The target was a MerR family transcriptional regulator from Rhodococcus, or possibly one domain of it.

Target sequence: MRIGSLADAAGTTPRTVRHYHRLGLLGEPRRLSNGYREYTIDDVVRLMRIRWLADAGMPLGAIAAALDRSAPDGERRGRPI

The starting design was a minibinder of 87 residues: SWLKDNLKEIRFYAENPETFKKFLKSAEDGIAAIFFIGRLADFETIAKFELEDIKNGEEEDDDEPYTEEEVKEQLKIADKLKKIINQ

Modelled complex:
Amino acid sequence: MRIGSLADAAGTTPRTVRHYHRLGLLGEPRRLSNGYREYTIDDVVRLMRIRWLADAGMPLGAIAAALDRSAPDGERRGRPI
Amino acid sequence: SWLKDNLKEIRFYAENPETFKKFLKSAEDGIAAIFFIGRLADFETIAKFELEDIKNGEEEDDDEPYTEEEVKEQLKIADKLKKIINQ
Repeated sequence: MRIGSLADAAGTTPRTVRHYHRLGLLGEPRRLSNGYREYTIDDVVRLMRIRWLADAGMPLGAIAAALDRSAPDGERRGRPI
Repeated sequence: SWLKDNLKEIRFYAENPETFKKFLKSAEDGIAAIFFIGRLADFETIAKFELEDIKNGEEEDDDEPYTEEEVKEQLKIADKLKKIINQ
């Protein structure tokens, strides 16, 4: 899905999504042959989690740390079995 | 947007510095002041991103662009509050 659809699904704006990319809260997605960003359902879930914590007043650096600490198993190298 | 949502609170405190000082002292009992200080740093960082984008040329897909003058005002407001925090 494109950035507009991602933002709509998460109840935010493309501008906010771009800021989150530059801050490292969202990983850079693949680009299509036309240069557009391609987002997945996992990106929607992460963005919704960021939005919920930001709505609670949590600073973005703290949100990044919290989400990365609780990331699914396949996203962390060296996670013990 | 995140910047727009936080600008209202930041501007309010800049216009009411004695209220901001009371908030900093009162929130000594809680996380709210610590979170605000962190969000103020994030706000400054994002405002600098906006200024950089304006100077490098606008992207046509922007939905709510700030003017250069608005972004500079946002940075001045953030700096005022940072000075109060550091006193």

The site on the target combined a basic helical face, bearing Arg15, Arg18, His19, Arg22 and Leu23, with a largely nonpolar stretch from Gly57 to Leu60. The binder engaged both mainly through helix 3, assisted by an acidic loop. All structures and changes in binding described here were computed rather than measured. Each trial edited the best design so far, termed the incumbent, and residues below belong to the binder unless assigned to the target.

The first trial changed Asp5 to Thr and Phe35 to Trp, and the variant was predicted to match the starting design, which was retained. Neither residue at position 5, in helix 1, made steady target contact. Both rings at position 35 lay against target Gly57, Met58 and Pro59, so the larger one found no new partner.

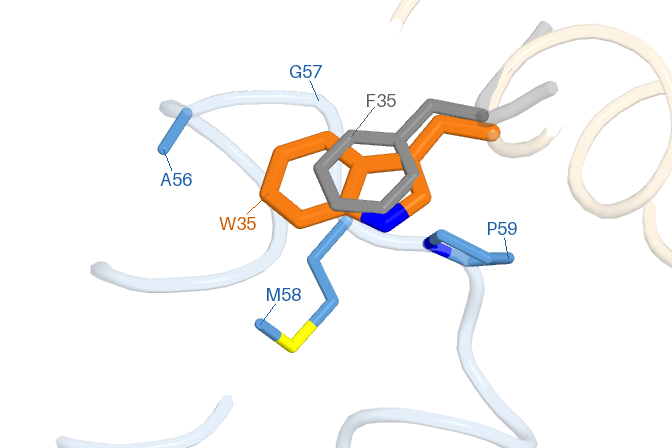
Phe35 to Trp beside target Gly57, Met58 and Pro59, with the old side chain gray, the new one orange and target residues blue. Dashes in these pictures mark polar contacts in a single prediction; the text follows the consensus of the predictions, so the two can differ.

The variant combining Phe35 to Trp, Ala41 to Ser and Glu50 to Trp was predicted to bind better and became the incumbent. Position 35 kept its partners, and position 41 had none. Trp50 still packed against target Arg15 and His19, while the glutamate's salt bridge and hydrogen bond to them passed to Asp53. Ile46 lost target His19, and Glu64 its backbone hydrogen bond to target Arg15. A broad ring beside a carboxylate may have suited this basic face, although no edit was isolated.

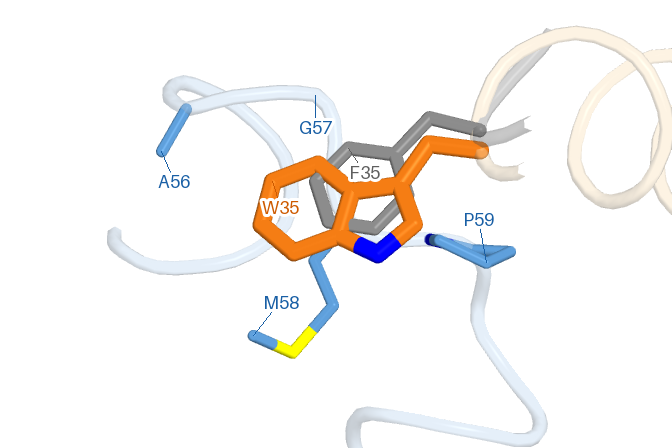
Phe35 to Trp against target Ala56 through Pro59.

Changing Phe23 to Leu and Ile77 to Pro left predicted binding about the same, and the incumbent stood. These positions, in helices 2 and 4, had no steady target contact before or after. Proline usually disturbs a helix, but no cost was evident.

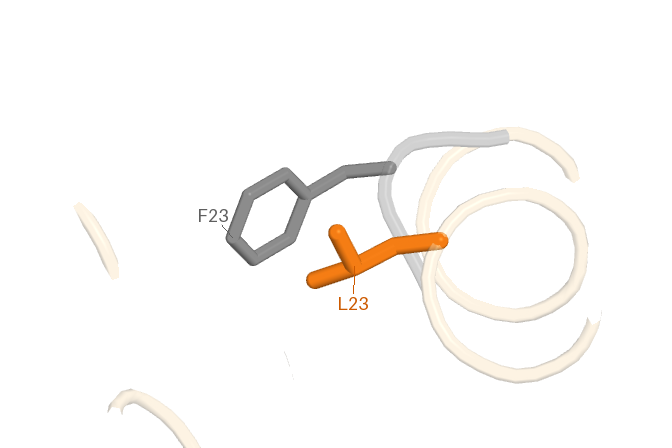
Phe23 to Leu, with no target residue close enough to draw.

Modelled affinity after Trp35 to Tyr, Gly38 to Val and Glu60 to Asp fell far below the incumbent's. Trp35 had covered target Gly57 through Pro59, while Gly38 had grazed target Pro59 and Glu60 target Arg15. The variant could not be placed reliably, so any strain from a branched valine in helix 3 remained conjecture.

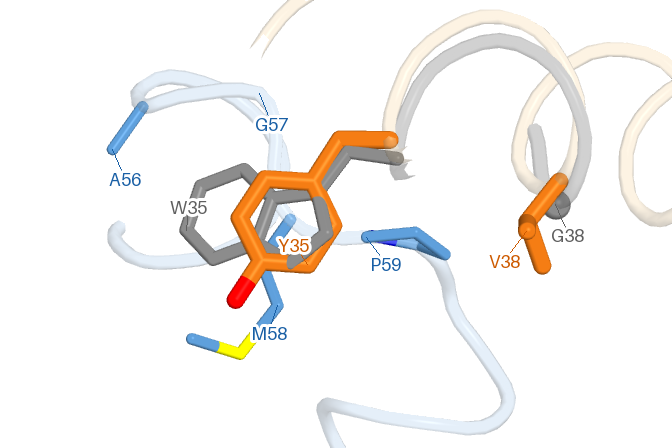
Trp35 to Tyr and Gly38 to Val beside target Ala56 through Pro59.

Compared with the incumbent, Phe23 to Leu with Ile84 to Leu gave worse predicted binding. Neither position contacted the target steadily in either design, and Ile46 regained packing against target His19. The contacts did not explain the decline.

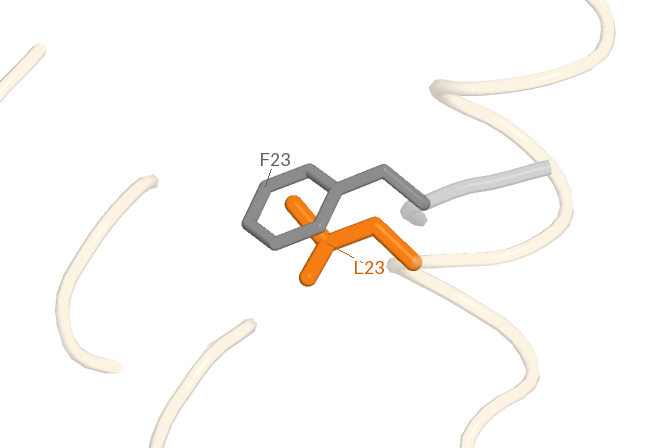
Phe23 to Leu, with no target residue in range.

With Asp5 to Thr and Gln74 to Phe, the computed interaction was greatly weakened. Asp5 had lain near the like charge of target Asp55, and Gln74, in helix 4, had lacked a steady target partner. No dependable pose emerged, for reasons these contacts did not reveal.

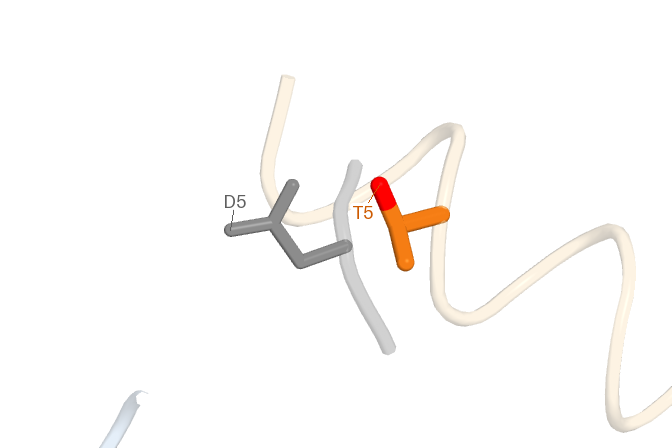
Asp5 to Thr, with no target residue near enough to appear.

Changing Asp42 to Gly and Phe49 to Arg left the incumbent much the better predicted binder. Asp42 had packed against target Leu60 and hydrogen-bonded to its backbone, while Phe49 had rested on target His19, Arg22 and Leu23. The variant's placement was uncertain, but glycine cannot supply that side-chain bond, and arginine plausibly met repulsion from the basic face.

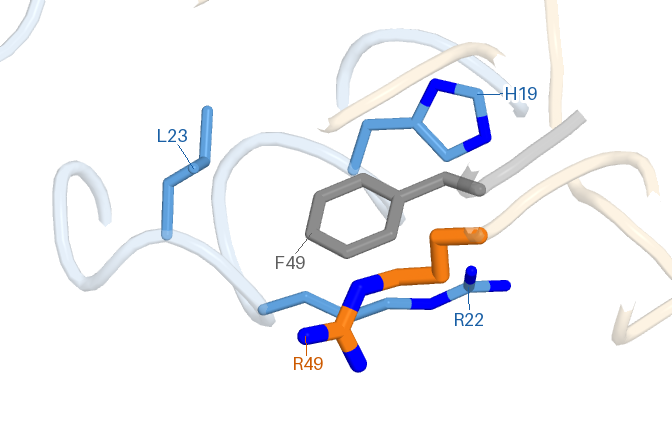
Phe49 to Arg, overlaid on the earlier pose, beside target His19, Arg22 and Leu23.

The variant carrying Gly38 to Ala and Glu60 to Met was predicted to bind about as well as the incumbent and was not adopted. Glancing contacts became packing, Ala38 against target Pro59 and Met60 against target Arg15. That arginine also gained packing from Asp53 and a salt bridge from Glu58, so additional contacts did not guarantee improvement.

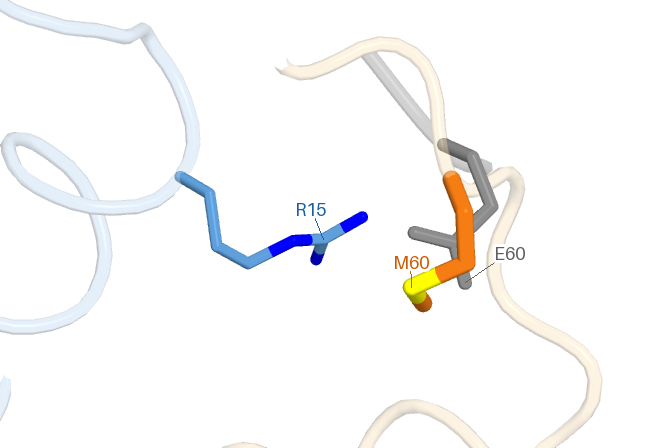
Glu60 to Met beside target Arg15.

Together, Asp42 to Trp and Trp50 to Tyr rendered the design a far weaker predicted binder. No reliable pose replaced the one in which Asp42 had held target Leu60 and Trp50 had covered target Arg15 and His19. Tyrosine preserved an aromatic ring, making the bulky replacement of Asp42 the likelier, though unproven, cause.

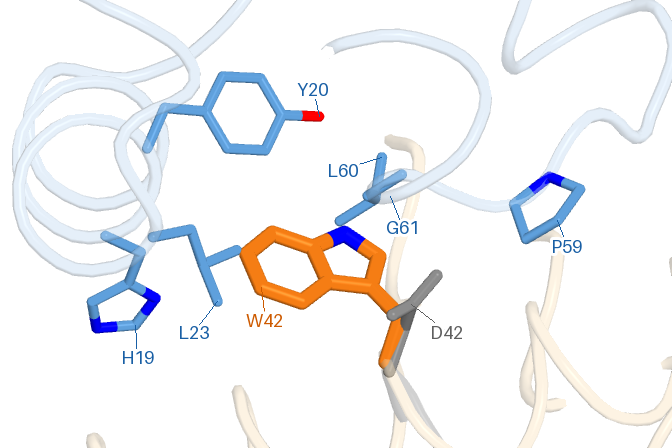
Asp42 to Trp, overlaid on the earlier pose, near target His19, Tyr20, Leu23 and Leu60.

Expected affinity after Asp42 to Leu and Thr45 to Val stood far below the incumbent's. Thr45 had only brushed target Leu23, and the new complex could not be modelled with confidence. Leucine roughly resembles aspartate in shape but cannot hydrogen-bond through its side chain to target Leu60, which suggested that packing alone was insufficient.

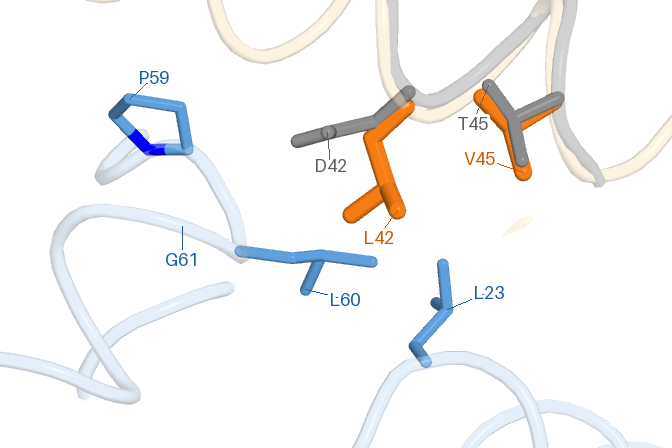
Asp42 to Leu and Thr45 to Val, overlaid on the earlier pose, near target Leu23 and Leu60.

Against the incumbent, Glu52 to Tyr, Glu59 to Trp and Glu60 to Asp gave far worse computed binding. Tyr52 lost the salt bridge to target Arg22. In the loop, position 59 still grazed target Arg15 but no longer target Arg18, and position 60 lost its faint contact. Target His19 gained Ile46 packing and exchanged its hydrogen bond from Asp53 to Trp50. Removing negative charge opposite the arginines probably contributed.

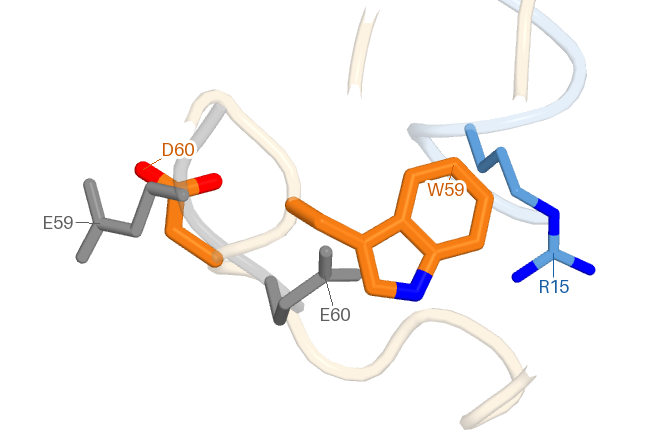
Glu59 to Trp and Glu60 to Asp near target Arg15, with the old binder overlaid on the new pose.

With Trp35 to His, Asp53 to Gly and Glu59 to Lys, the predicted interaction was severely weakened. No trustworthy pose was found. Asp53 had linked target Arg15, His19 and Arg22, which glycine could not do. Lysine near the target's arginines, and a smaller ring opposite target Gly57 through Pro59, may have compounded the loss.

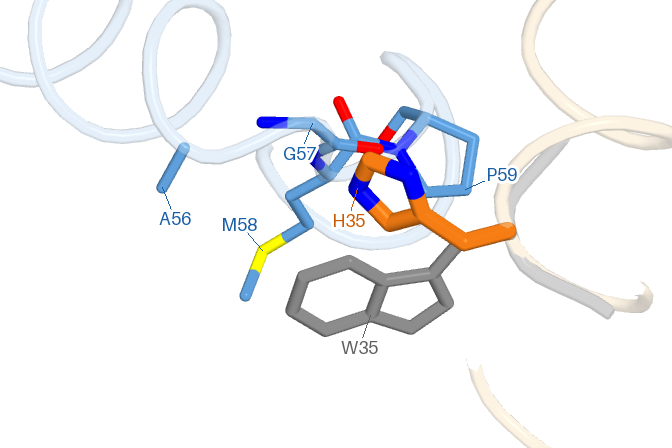
Trp35 to His, overlaid on the earlier pose, beside target Ala56 through Pro59.

After Gly38 to Gln, Phe49 to Ser and Trp50 to Ala, the incumbent remained by far the better modelled binder. The variant had no convincing placement. Both rings that had covered the target's helical face were gone, a plausible cause, although a long side chain beside target Pro59 could also have mattered.

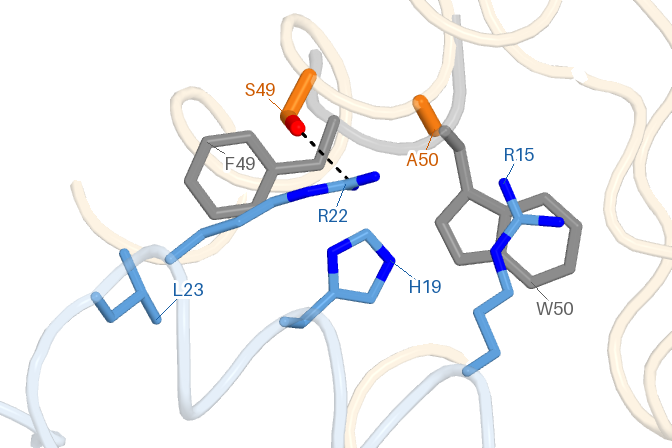
Phe49 to Ser and Trp50 to Ala opposite target Arg15, His19, Arg22 and Leu23.

The variant with Ile46 to Val, Trp50 to Gln and Asp62 to Asn was predicted to bind worse. Position 46 shifted from target Leu23 to target His19, and Gln50 only skimmed the tryptophan's former partners. Target Arg15 lost its salt bridges with positions 53 and 62, and target His19 its bond with Asp53. New backbone-mediated hydrogen bonds joining Asp61 and Glu64 to target Arg15 apparently did not compensate.

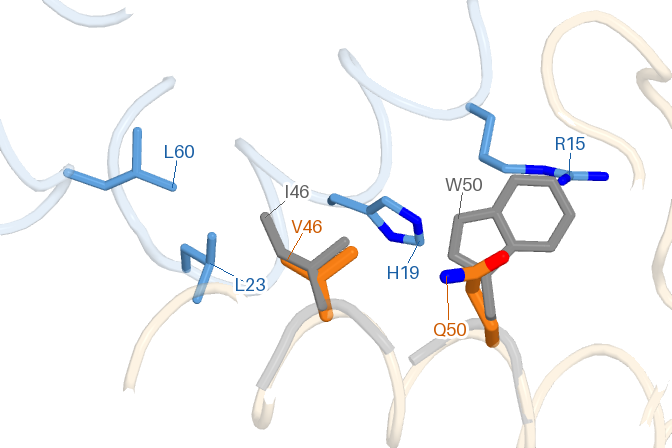
Ile46 to Val and Trp50 to Gln near target Arg15, His19, Leu23 and Leu60.

Changing Asp42 to Val, Ile46 to Leu and Asp61 to Glu made predicted binding far weaker. The pose was unresolved. Ile46 had rested on target Leu23 and Asp61 had grazed target Arg15, but both edits were conservative, so suspicion again fell on losing the carboxylate that bonded to target Leu60.

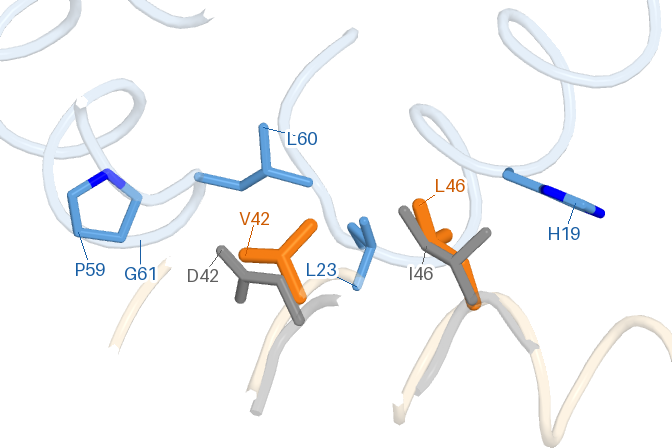
Asp42 to Val and Ile46 to Leu, overlaid on the earlier pose, near target His19, Leu23 and Leu60.

Computed affinity after Glu58 to Ala and Glu60 to Asp stood level with that of the incumbent, which was kept. Both glutamates had lightly touched target Arg15. Ala58 lost that contact, whereas Asp60 formed a salt bridge and, with Asp62, packed against the arginine. The loop seemed to tolerate some redistribution of charge.

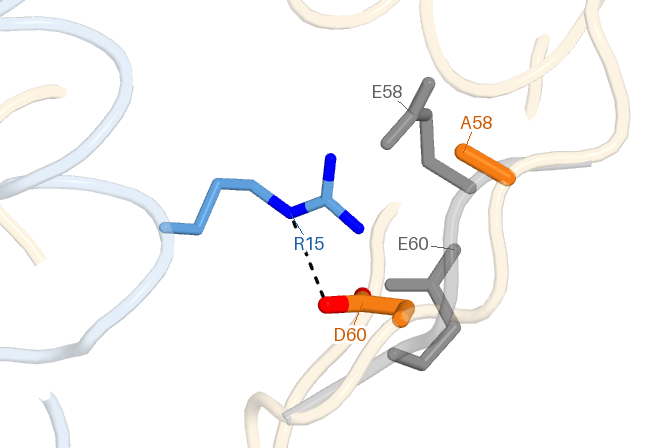
Glu60 to Asp and Glu58 to Ala beside target Arg15.

Relative to the incumbent, Trp35 to Met, Trp50 to Glu and Asp79 to Glu gave far worse predicted binding. Met35 kept the same partners, and position 79 had none. Glu50 recovered its polar bonds to target Arg15 and His19, and Ile46 again met that histidine, but Asp53 lost its bonds to both. The two acids may have competed for the same partners.

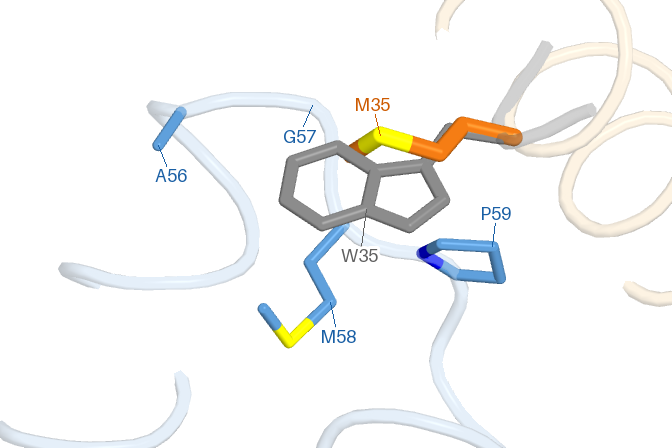
Trp35 to Met against target Ala56 through Pro59.

With Gly38 to Leu, Thr45 to Ile and Trp50 to Asp, the modelled interaction was weakened. Leu38 gained packing against target Pro59, as did Ile46 against target His19, while position 45 still only brushed target Leu23. Asp50 replaced aromatic packing with polar bonds to target Arg15 and His19, again seemingly at the expense of Asp53, and Glu52 lost its bridge to target Arg22.

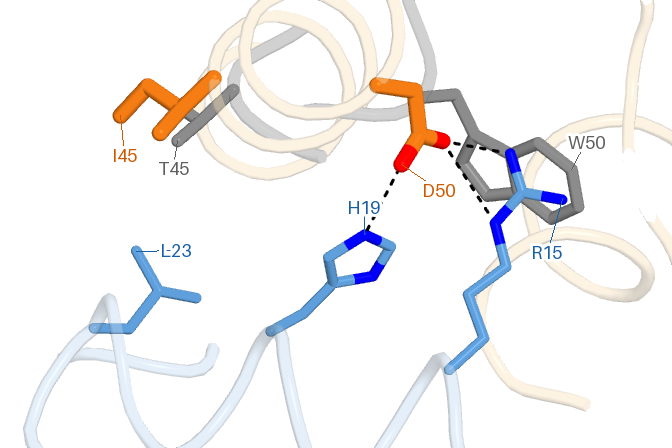
Trp50 to Asp and Thr45 to Ile near target Arg15, His19 and Leu23.

With Asp5 to Thr and Ala47 to Leu, the design was predicted to outperform the incumbent as a binder and replaced it. Neither new residue contacted the target steadily, and packing was lost between Trp2 and target Leu60 and between Arg39 and target Met58. Thr5 removed a like charge near target Asp55, but had brought no gain in earlier combinations, while Leu47 might have supported helix 3. The cause remained uncertain.

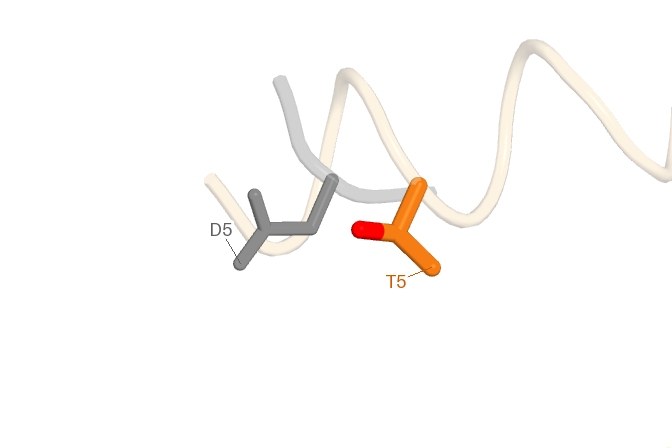
Asp5 to Thr, with no target residue within drawing distance.

This design was the best overall, with far better predicted binding than the start and a confidently modelled interface. It carried Asp5 to Thr, Phe35 to Trp, Ala41 to Ser, Ala47 to Leu and Glu50 to Trp.

Final sequence: SWLKTNLKEIRFYAENPETFKKFLKSAEDGIAAIWFIGRLSDFETILKFWLEDIKNGEEEDDDEPYTEEEVKEQLKIADKLKKIINQ

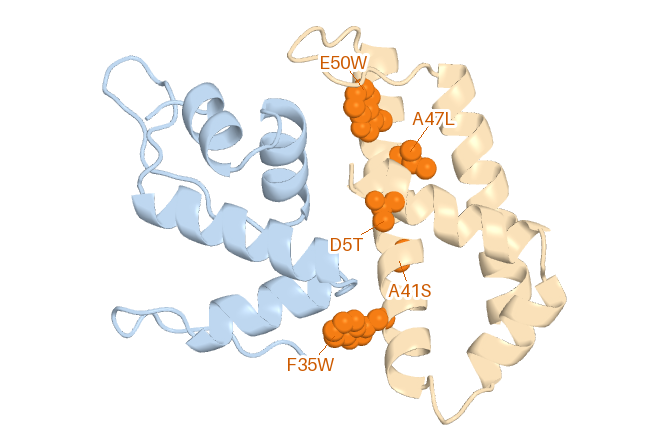
The final complex, with the target pale blue, the binder pale orange and side chains differing from the start as orange spheres.

The predictions favored a helix spanning both parts of the site, although combined edits left individual contributions inferred. Along target Gly57 through Leu60, they favored a large aromatic residue at position 35, with Asp42 and the unvaried Arg39 hydrogen-bonding to the target backbone. Against the target's helical face, they favored nonpolar Ile46, aromatic Phe49 and Trp50, and the acids Glu52 and Asp53, with Glu60 and Asp62 in the loop pairing with target Arg18 and Arg15, respectively. They disfavored designs that replaced Asp42, removed the rings at positions 49 and 50, or stripped the charge from positions 52 or 53.